Side-chain replacements in a minibinder against Rio1 kinase

The target is the RIO-type serine/threonine-protein kinase Rio1 from Thermoplasma acidophilum.

Target sequence: MVFRAVSGKKFVAVKIFKMSTLKFMSIRKYIEGDQRFSKIRIDRNDIVPVWVRKEYTNLMALENAHVPAPKPIGFFKNILVMSYIGTKSGPAPQLKDVEIDEGIYDQVIDGMRRMYANRIVHADLSEYNMLFHRKVYFIDLAQAVDMDHPMAAEFLERDIVNVSNFFQKHGIETDPDKIREYIKKK

Starting binder sequence: MRRRRVRVRADFEDGDDIEIDIIVEEEPGKLPIIHASADVNGDTQPLVILNYVFESPEETIDVQLGIIEILAKAYGIKNVKSVSIEIEES

Predicted starting complex, target first:
Amino acid sequence: MVFRAVSGKKFVAVKIFKMSTLKFMSIRKYIEGDQRFSKIRIDRNDIVPVWVRKEYTNLMALENAHVPAPKPIGFFKNILVMSYIGTKSGPAPQLKDVEIDEGIYDQVIDGMRRMYANRIVHADLSEYNMLFHRKVYFIDLAQAVDMDHPMAAEFLERDIVNVSNFFQKHGIETDPDKIREYIKKK
Amino acid sequence: MRRRRVRVRADFEDGDDIEIDIIVEEEPGKLPIIHASADVNGDTQPLVILNYVFESPEETIDVQLGIIEILAKAYGIKNVKSVSIEIEES
């Protein structure tokens, strides 16, 4: 029996963004190549709201692509409000802390394929940026880019390698070539 | 244990209200624990503040006002009438 019906409460997540000089230099490349943000002045004082809007926009894109992710509710300045992935006991575990099986692997590469089919590259995909709560959810989308971004291919390859290494470590028979072929297959 | 509670309430011209309540609990040698909730017209929802440490009551208020802005827009609530702020420490 699902406890949800007894409690009646639903949870909302709040993400608050704060940037340093080092973070400014490292996140700048994800914005500068992104056509969706080409008209925006990029400086230290204004980059945080742009980064927040970028995560909101990317979460909307994943929802439209039917990729499991937190549902965006709204954003303002350095604040993003979205659906919570977890229970009253705490947030859903990252994949690094979950017992891995082929079902989880299949969901991850299917999500990657759906993102690619919709011209989205996560650009920071790893076992730390995926949660498991009855299914796999993709999180931390601020750095995600469109395929027209000059570095999109490099970012995608990095995602593929990271995912391959993680699942190989957990006994899944896979490699970067297998994942790349699956993601790009028409 | 030290405890700081900040409540920010907005009343709107049409009679709607939104209140954000944030409680920070601190113990020596431990990371702060944050309890947060939003009440929209009497309907209270837990808020989970993800991986954040508030540096001051002023920062906490700024965040709470931002959350009120977001929720008001999501519920179609407009035209702030008044805002009240309560800070409690124990």
């Amino acid at each position: 029996m699902v406890f949800r019906a007894v409690s009646g409460k639903k949870f909302v997540a709040v993400k608050i963004f704060k940037m340093s000089t080092l973070k400014f230099m490292s996140i700048r490349k994800y914005i500068e190549g992104d056509q969706r943000f080409s008209k925006i002045r990029i400086d230290r004082n204004d980059i945080v709201p742009v980064w927040v809007r970028k995560e909101y926009t990317n979460l909307m894109a994943l929802e439209n692509a039917h990729v499991p992710a937190p549902k965006p509710i709204g954003f303002f300045k350095n604040i993003l409000v979205m659906s919570y992935i977890g229970t009253k006991s705490g947030p859903a575990p990252q994949l690094k802390d979950v017992e891995i099986d082929e079902g989880i692997y299949d969901q991850v590469i299917d999500g990657m394929r759906r993102m690619y089919a919709n011209r989205i590259v996560h650009a920071d995909l790893s076992e730390y940026n995926m949660l498991f709560h009855r299914k796999v959810y993709f999180i931390d989308l601020a750095q995600a880019v469109d395929m027209d971004h000059p570095m999109a291919a490099e970012f995608l390859e990095r995602d593929i390698v990271n995912v391959s290494n993680f699942f190989q470590k957990h006994g899944i028979e896979t490699d970067p070539d297998k994942i790349r072929e699956y993601i790009k297959k028409k | 244990m030290r405890r700081r509670r900040v409540r920010v309430r907005a009343d709107f011209e049409d009679g709607d209200d939104i209140e954000i309540d944030i409680i920070v609990e601190e113990e020596p040698g431990k990371l702060p624990i944050i309890h947060a909730s939003a009440d929209v017209n009497g309907d209270t929802q837990p808020l989970v503040i993800l991986n954040y440490v508030f540096e001051s009551p002023e920062e906490t208020i700024d965040v709470q006002l931002g959350i009120i802005e977001i929720l008001a827009k999501a519920y179609g609530i407009k035209n702030v009438k008044s805002v009240s702020i309560e800070i409690e420490e124990s």

All structures and changes in binding described here are computed predictions, not measurements.

With I67L, predicted binding stays put, and the starting design remains the running best. Position 67 lies in the binder's helix, where isoleucine and leucine both rest against target Val14. This hydrophobic spot seems to accept either isomer.

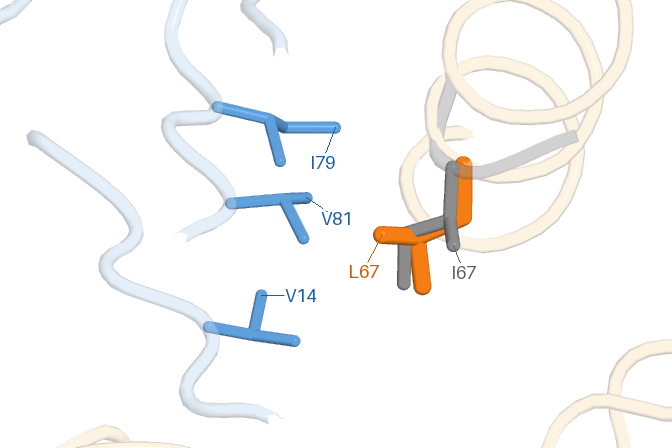
I67L beside target Val14, Ile79 and Val81, with the old side chain in gray, the new one in orange and the target's residues in blue. These views use one predicted model apiece and draw its polar contacts as dashes; the text follows the consensus of the predictions, so the two can differ.

Given E55Y, modelled binding to the target drops. Glu55, in a binder loop, forms a salt bridge with target Lys18, whereas tyrosine finds no lasting partner. Losing the charge pair probably explains the decline, and glutamate stays.

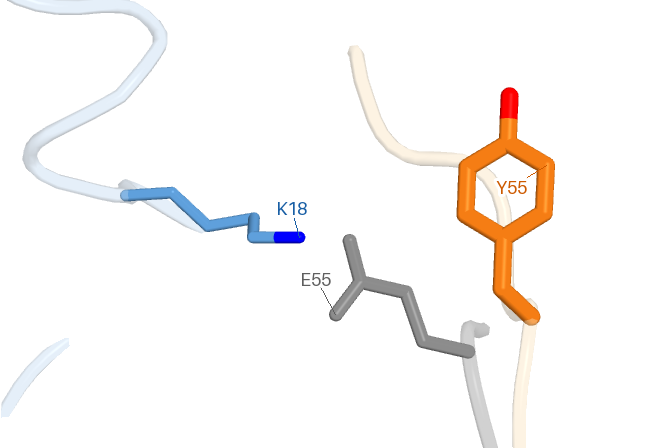
E55Y with target Lys18.

Carrying I49F/A74I, the predicted complex appears as stable as the running best. On the binder's fourth strand, Phe49 keeps the contact with target Val14 and also reaches Ile16. In the helix, Ile74 settles against target Ile73, which alanine only grazes, and forms a backbone hydrogen bond with target Met1. The added bulk brings no net benefit, and neither replacement is kept.

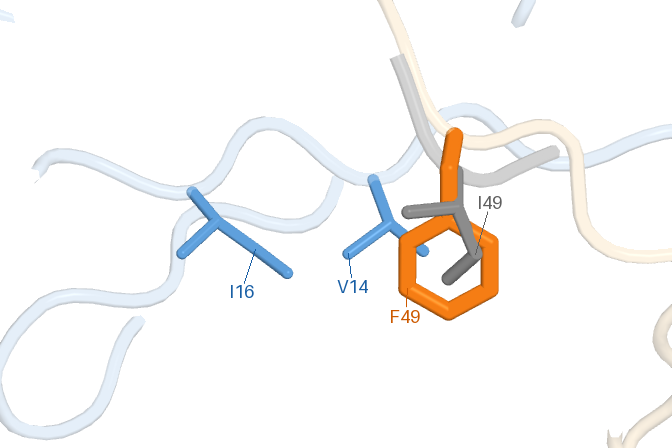
I49F with target Val14 and Ile16.

L50E/A74V makes computed binding no different. Leu50, in a binder loop, lies against target Ala13 and Val14 and shares a backbone hydrogen bond with the latter. Glu50 trades these for a salt bridge to target Arg4 and a contact with Pro91, while binder Val74, like alanine, only brushes target Ile73. Gains and losses may cancel, and the pair is set aside.

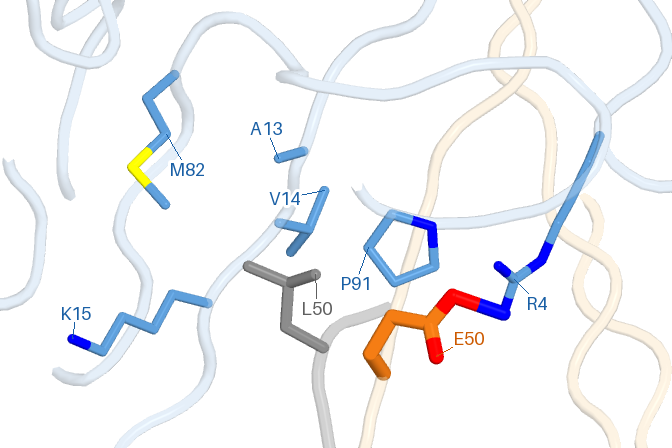
L50E with target Arg4, Ala13, Val14 and Pro91.

The E59Q mutant is predicted to bind the target about as well as the running best. Glu59 of the binder's helix is only marginally in contact with target Lys18, and glutamine has no consistent partner. This charge seems to matter less than that of binder Glu55, and the replacement is not retained.

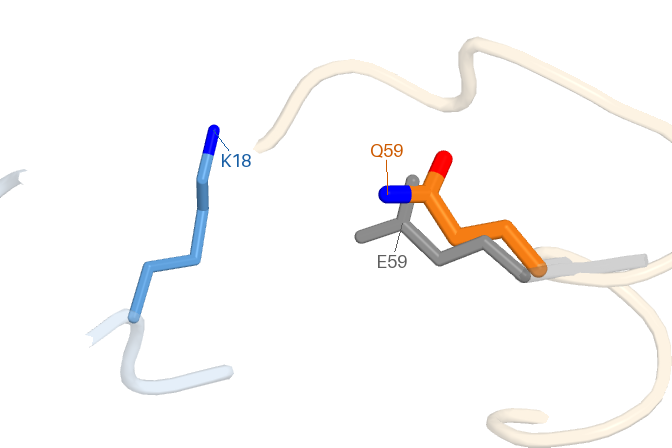
E59Q with target Lys18.

Versus the running best, the A74V mutant is expected to be the stronger binder, and it takes over that role. Alanine skims target Ile73, while valine also comes just within reach of target Val2 and Phe3. Such faint contacts do not fully explain the gain. Since A74V helps alone, L50E probably offsets its benefit in the earlier pair.

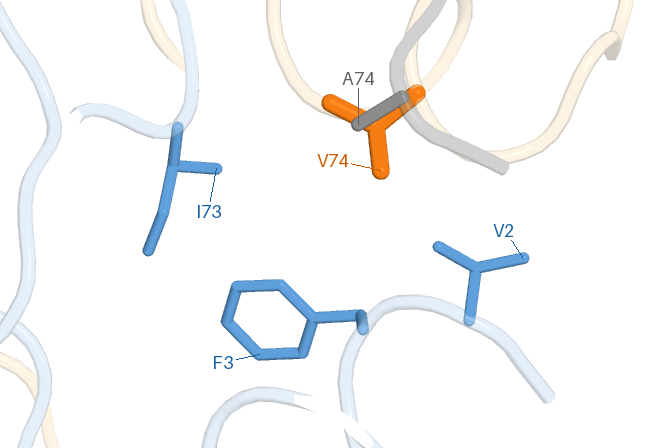
A74V with target Val2, Phe3 and Ile73.

With Y75L, predicted binding holds steady. Tyr75 of the binder's helix leans on target Met1 and Phe3, and leucine meets target Val2 instead. The start of the target chain apparently has no particular need for an aromatic partner here, and the running best is unchanged.

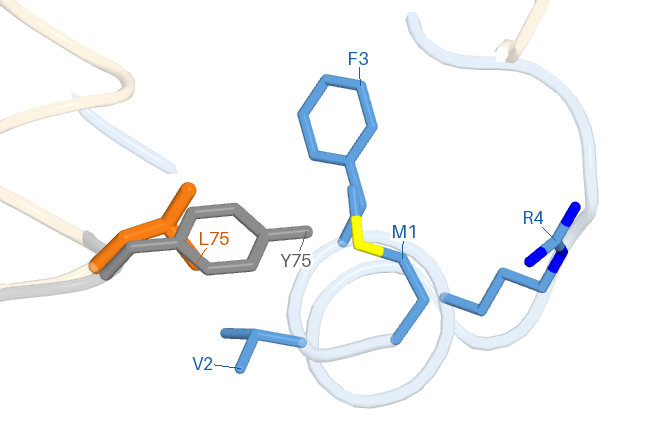
Y75L with target Met1, Val2, Phe3 and Arg4.

Modelled binding, given Y52L, drops. In this binder loop, both side chains touch target Ile16 and Lys18, but the mutant loses the salt bridge from binder Glu55 to Lys18. The tyrosine ring may help position the lysine for that pairing, which would agree with the cost of E55Y. Tyr52 stays.

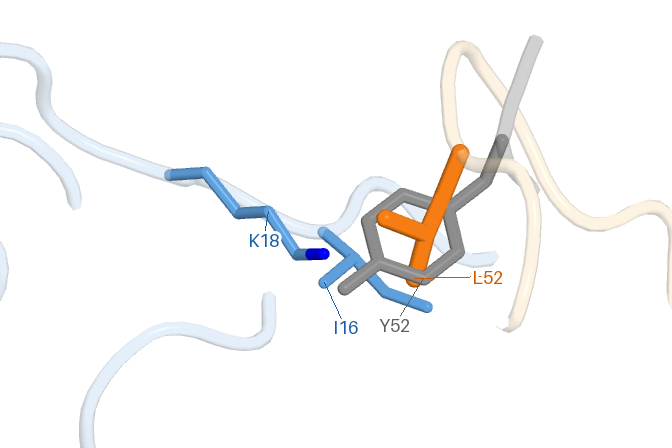
Y52L with target Ile16 and Lys18.

Carrying G66M, the computed complex appears less stable than the running best. Gly66 in the binder's helix scarcely meets target Phe76 and Ile79, whereas methionine presses on both and on Lys77. A salt bridge that binder Glu59 makes with target Lys18 in the running best also disappears. A long side chain may crowd the helix where it approaches the target, and glycine is retained.

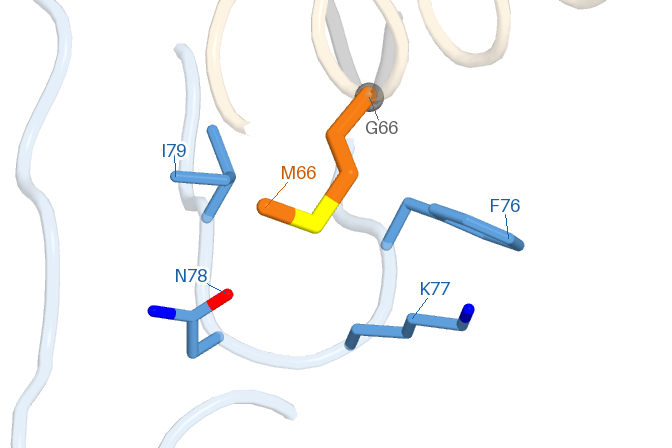
G66M with target Phe76, Lys77, Asn78 and Ile79.

V48W leaves predicted binding no different and is not kept. On the binder's fourth strand, tryptophan preserves valine's backbone hydrogen bonds to target Val12 and Val14 and its contact with Tyr84, while exchanging target Phe11 for Lys88, Gly90 and Pro91. Binder Pro46, however, loses its backbone hydrogen bond to target Val12, perhaps offsetting the wider reach.

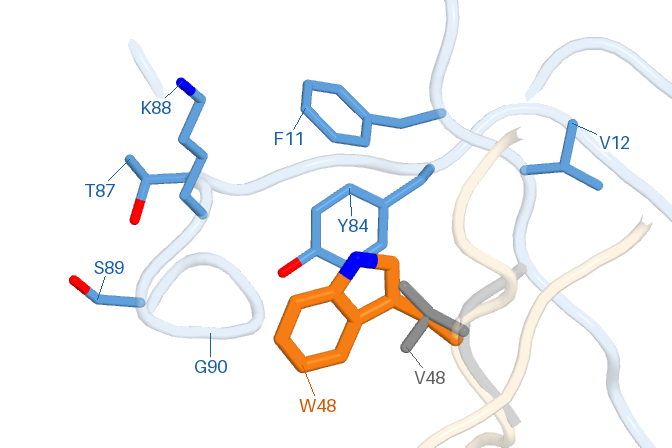
V48W with target Phe11, Val12, Tyr84, Lys88 and Gly90.

The D43E/G66S mutant is modelled to bind about as well as the running best, and is set aside. On the binder's strand, Glu43 gives up aspartate's salt bridge to target Arg4, while Ser66 in the helix rests on target Ile79. Binder Glu59 again loses its bridge to target Lys18, this time without a net penalty, which suggests that bulk is the likelier problem with Met66.

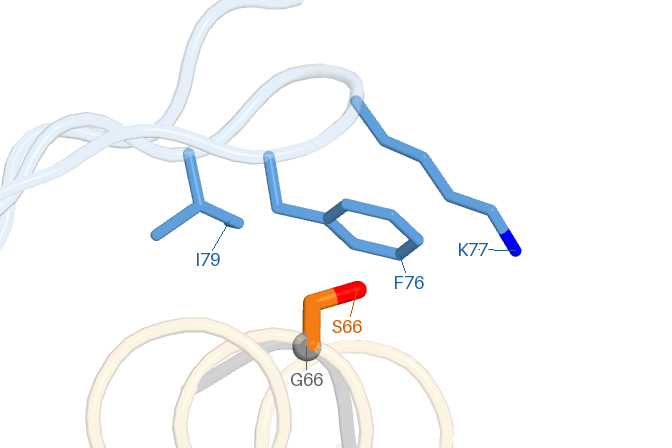
G66S with target Phe76, Lys77 and Ile79.

Versus the running best, the T44E mutant is predicted to be the stronger binder, and the replacement is carried forward with A74V. On the binder's fourth strand, Thr44 lies at the edge of contact with target Arg4, and Glu44 is similarly placed toward target Lys9. General attraction to these basic residues is plausible, but no firm contact accounts for the gain.

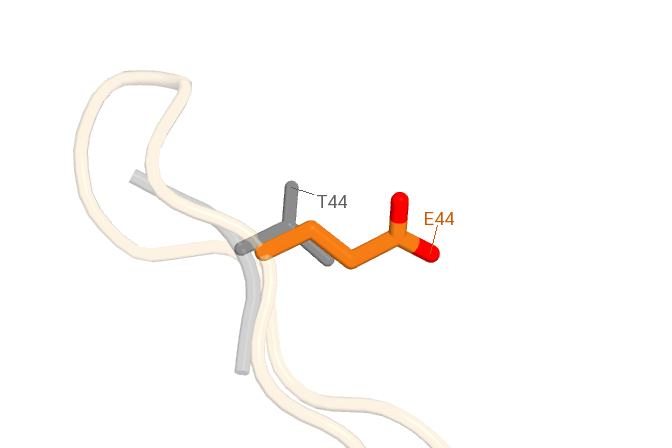
T44E, with no target residue close enough to be drawn.

With I67L on this new background, computed binding stays put. Leucine keeps target Val14 and adds Ile79, but binder Ile49 parts from target Val14 and binder Val74 from target Ile73. The hydrophobic packing seems merely redistributed, and the running best stands.

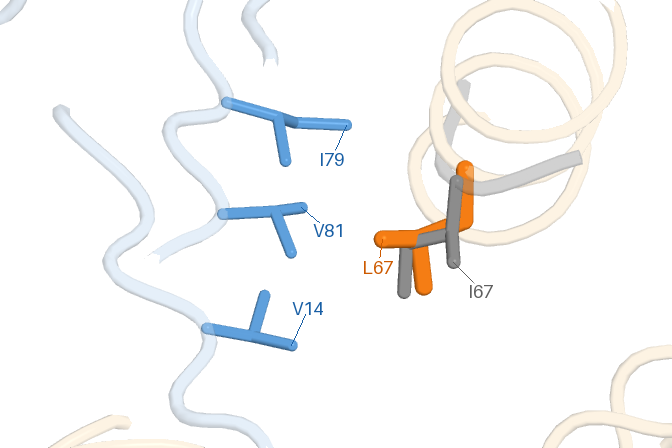
I67L with target Val14, Ile79 and Val81.

Given I70F, predicted binding falls. Ile70 of the binder's helix nestles among target Gly74, Phe75, Phe76, Ile79 and Val81, and phenylalanine exchanges Ile79 for Phe3. Binder Val63 and Ile67 also lose contacts, and Pro46 loses its backbone hydrogen bond to target Val12. The rigid ring probably fits this patch poorly and displaces its neighbours, so isoleucine stays.

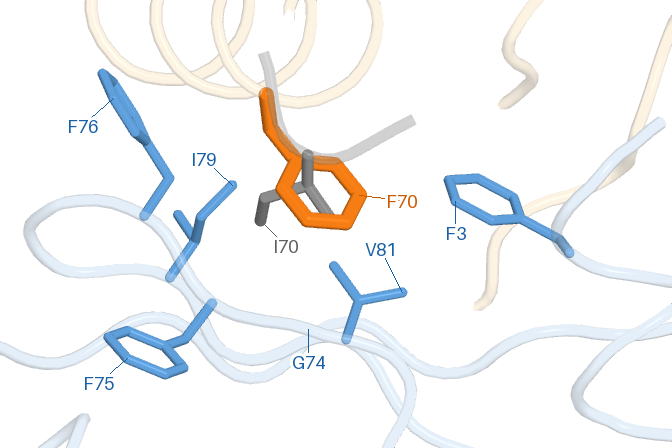
I70F with target Phe3, Gly74, Phe75, Phe76, Ile79 and Val81.

Carrying Q45M/I67L, the modelled complex appears more stable than the running best, and both replacements are kept. On the binder's strand, Gln45 lies against target Phe3, whereas Met45 only brushes target Lys10 and Val12. Binder Leu67 again spans target Val14 and Ile79. Because I67L alone is neutral on this background, Q45M probably makes the difference, by itself or together with leucine, although its sparse contacts do not show how.

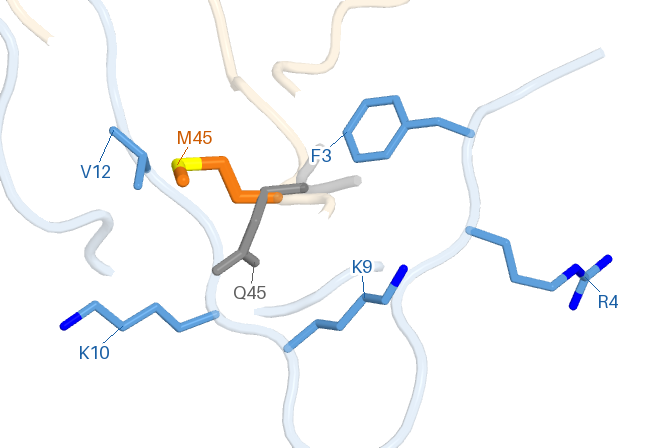
Q45M with target Phe3, Lys10 and Val12.

Y52E/L67Y makes predicted binding far weaker and is discarded. Binder Glu52 still touches target Ile16 and forms a salt bridge with Lys18, but binder Glu55 loses its own bridge to that lysine. In the helix, Tyr67 keeps target Val14 and shifts from Ile79 to Val81. Competing carboxylates and a large, hydroxyl-bearing ring on an aliphatic surface are both plausible causes, and their effects cannot be separated.

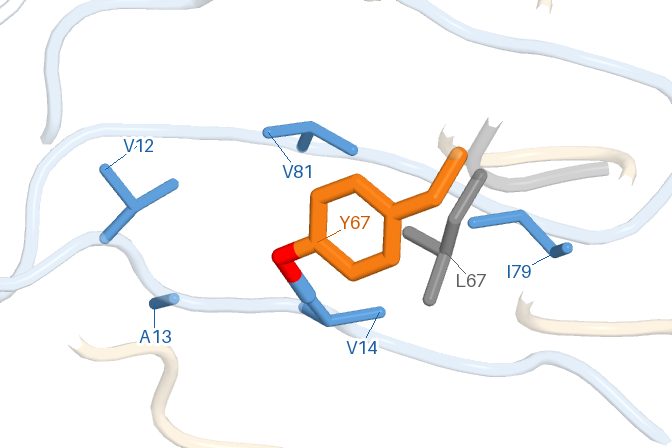
L67Y with target Val14, Ile79 and Val81.

The L50M/V74Y mutant is expected to bind the target worse. Binder Met50 retains the backbone hydrogen bond to target Val14, while its packing moves from target Ala13 to Val14 and Met82. Binder Tyr74 rests on target Ile73, as valine does in the running best. These contacts do not reveal which replacement is responsible, and neither is kept.

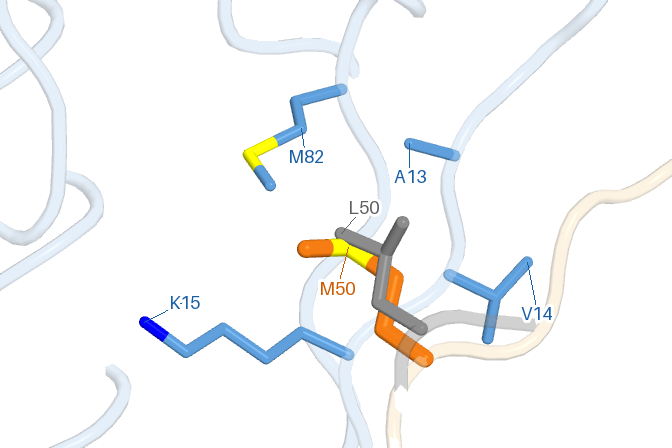
L50M with target Ala13, Val14, Lys15 and Met82.

The best design overall carries T44E/Q45M/I67L/A74V. It is predicted to bind far better than the starting design, and its interface is modelled with confidence.

Final binder sequence: MRRRRVRVRADFEDGDDIEIDIIVEEEPGKLPIIHASADVNGDEMPLVILNYVFESPEETIDVQLGLIEILAKVYGIKNVKSVSIEIEES

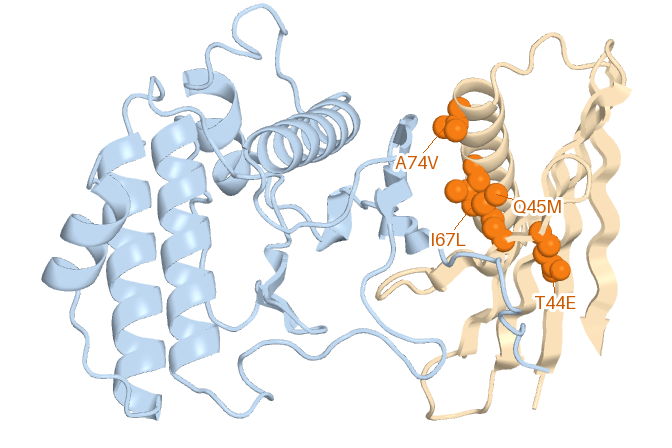
The whole final complex, with the target in pale blue, the binder in pale orange and the side chains of T44E/Q45M/I67L/A74V as orange spheres.

The predictions favor a binder that pairs its backbone with target Val12 and Val14, here through Pro46, Val48 and Leu50, and covers the adjoining hydrophobic surface with a helix. On that helix, aliphatic side chains of moderate size suit the target: Val63 against target Ile16 and Ile79, leucine or isoleucine at 67 against target Val14, Ile70 in the patch around target Phe76, and Val74 beside target Ile73. Target Lys18 is best served by binder Glu55 with Tyr52 alongside. Binder Glu44 and Met45 are also favored in this design, despite making little direct contact.

The predictions disfavor removing the charge at binder position 55 or the ring at 52, and placing methionine at 66 or phenylalanine at 70. Tyrosine at 67 or 74 is suspect, although each appears only in a double mutant. The mutants with larger aromatic residues at 48 or 49 reach more of the target without a predicted gain, so added contact alone is a poor guide on this surface.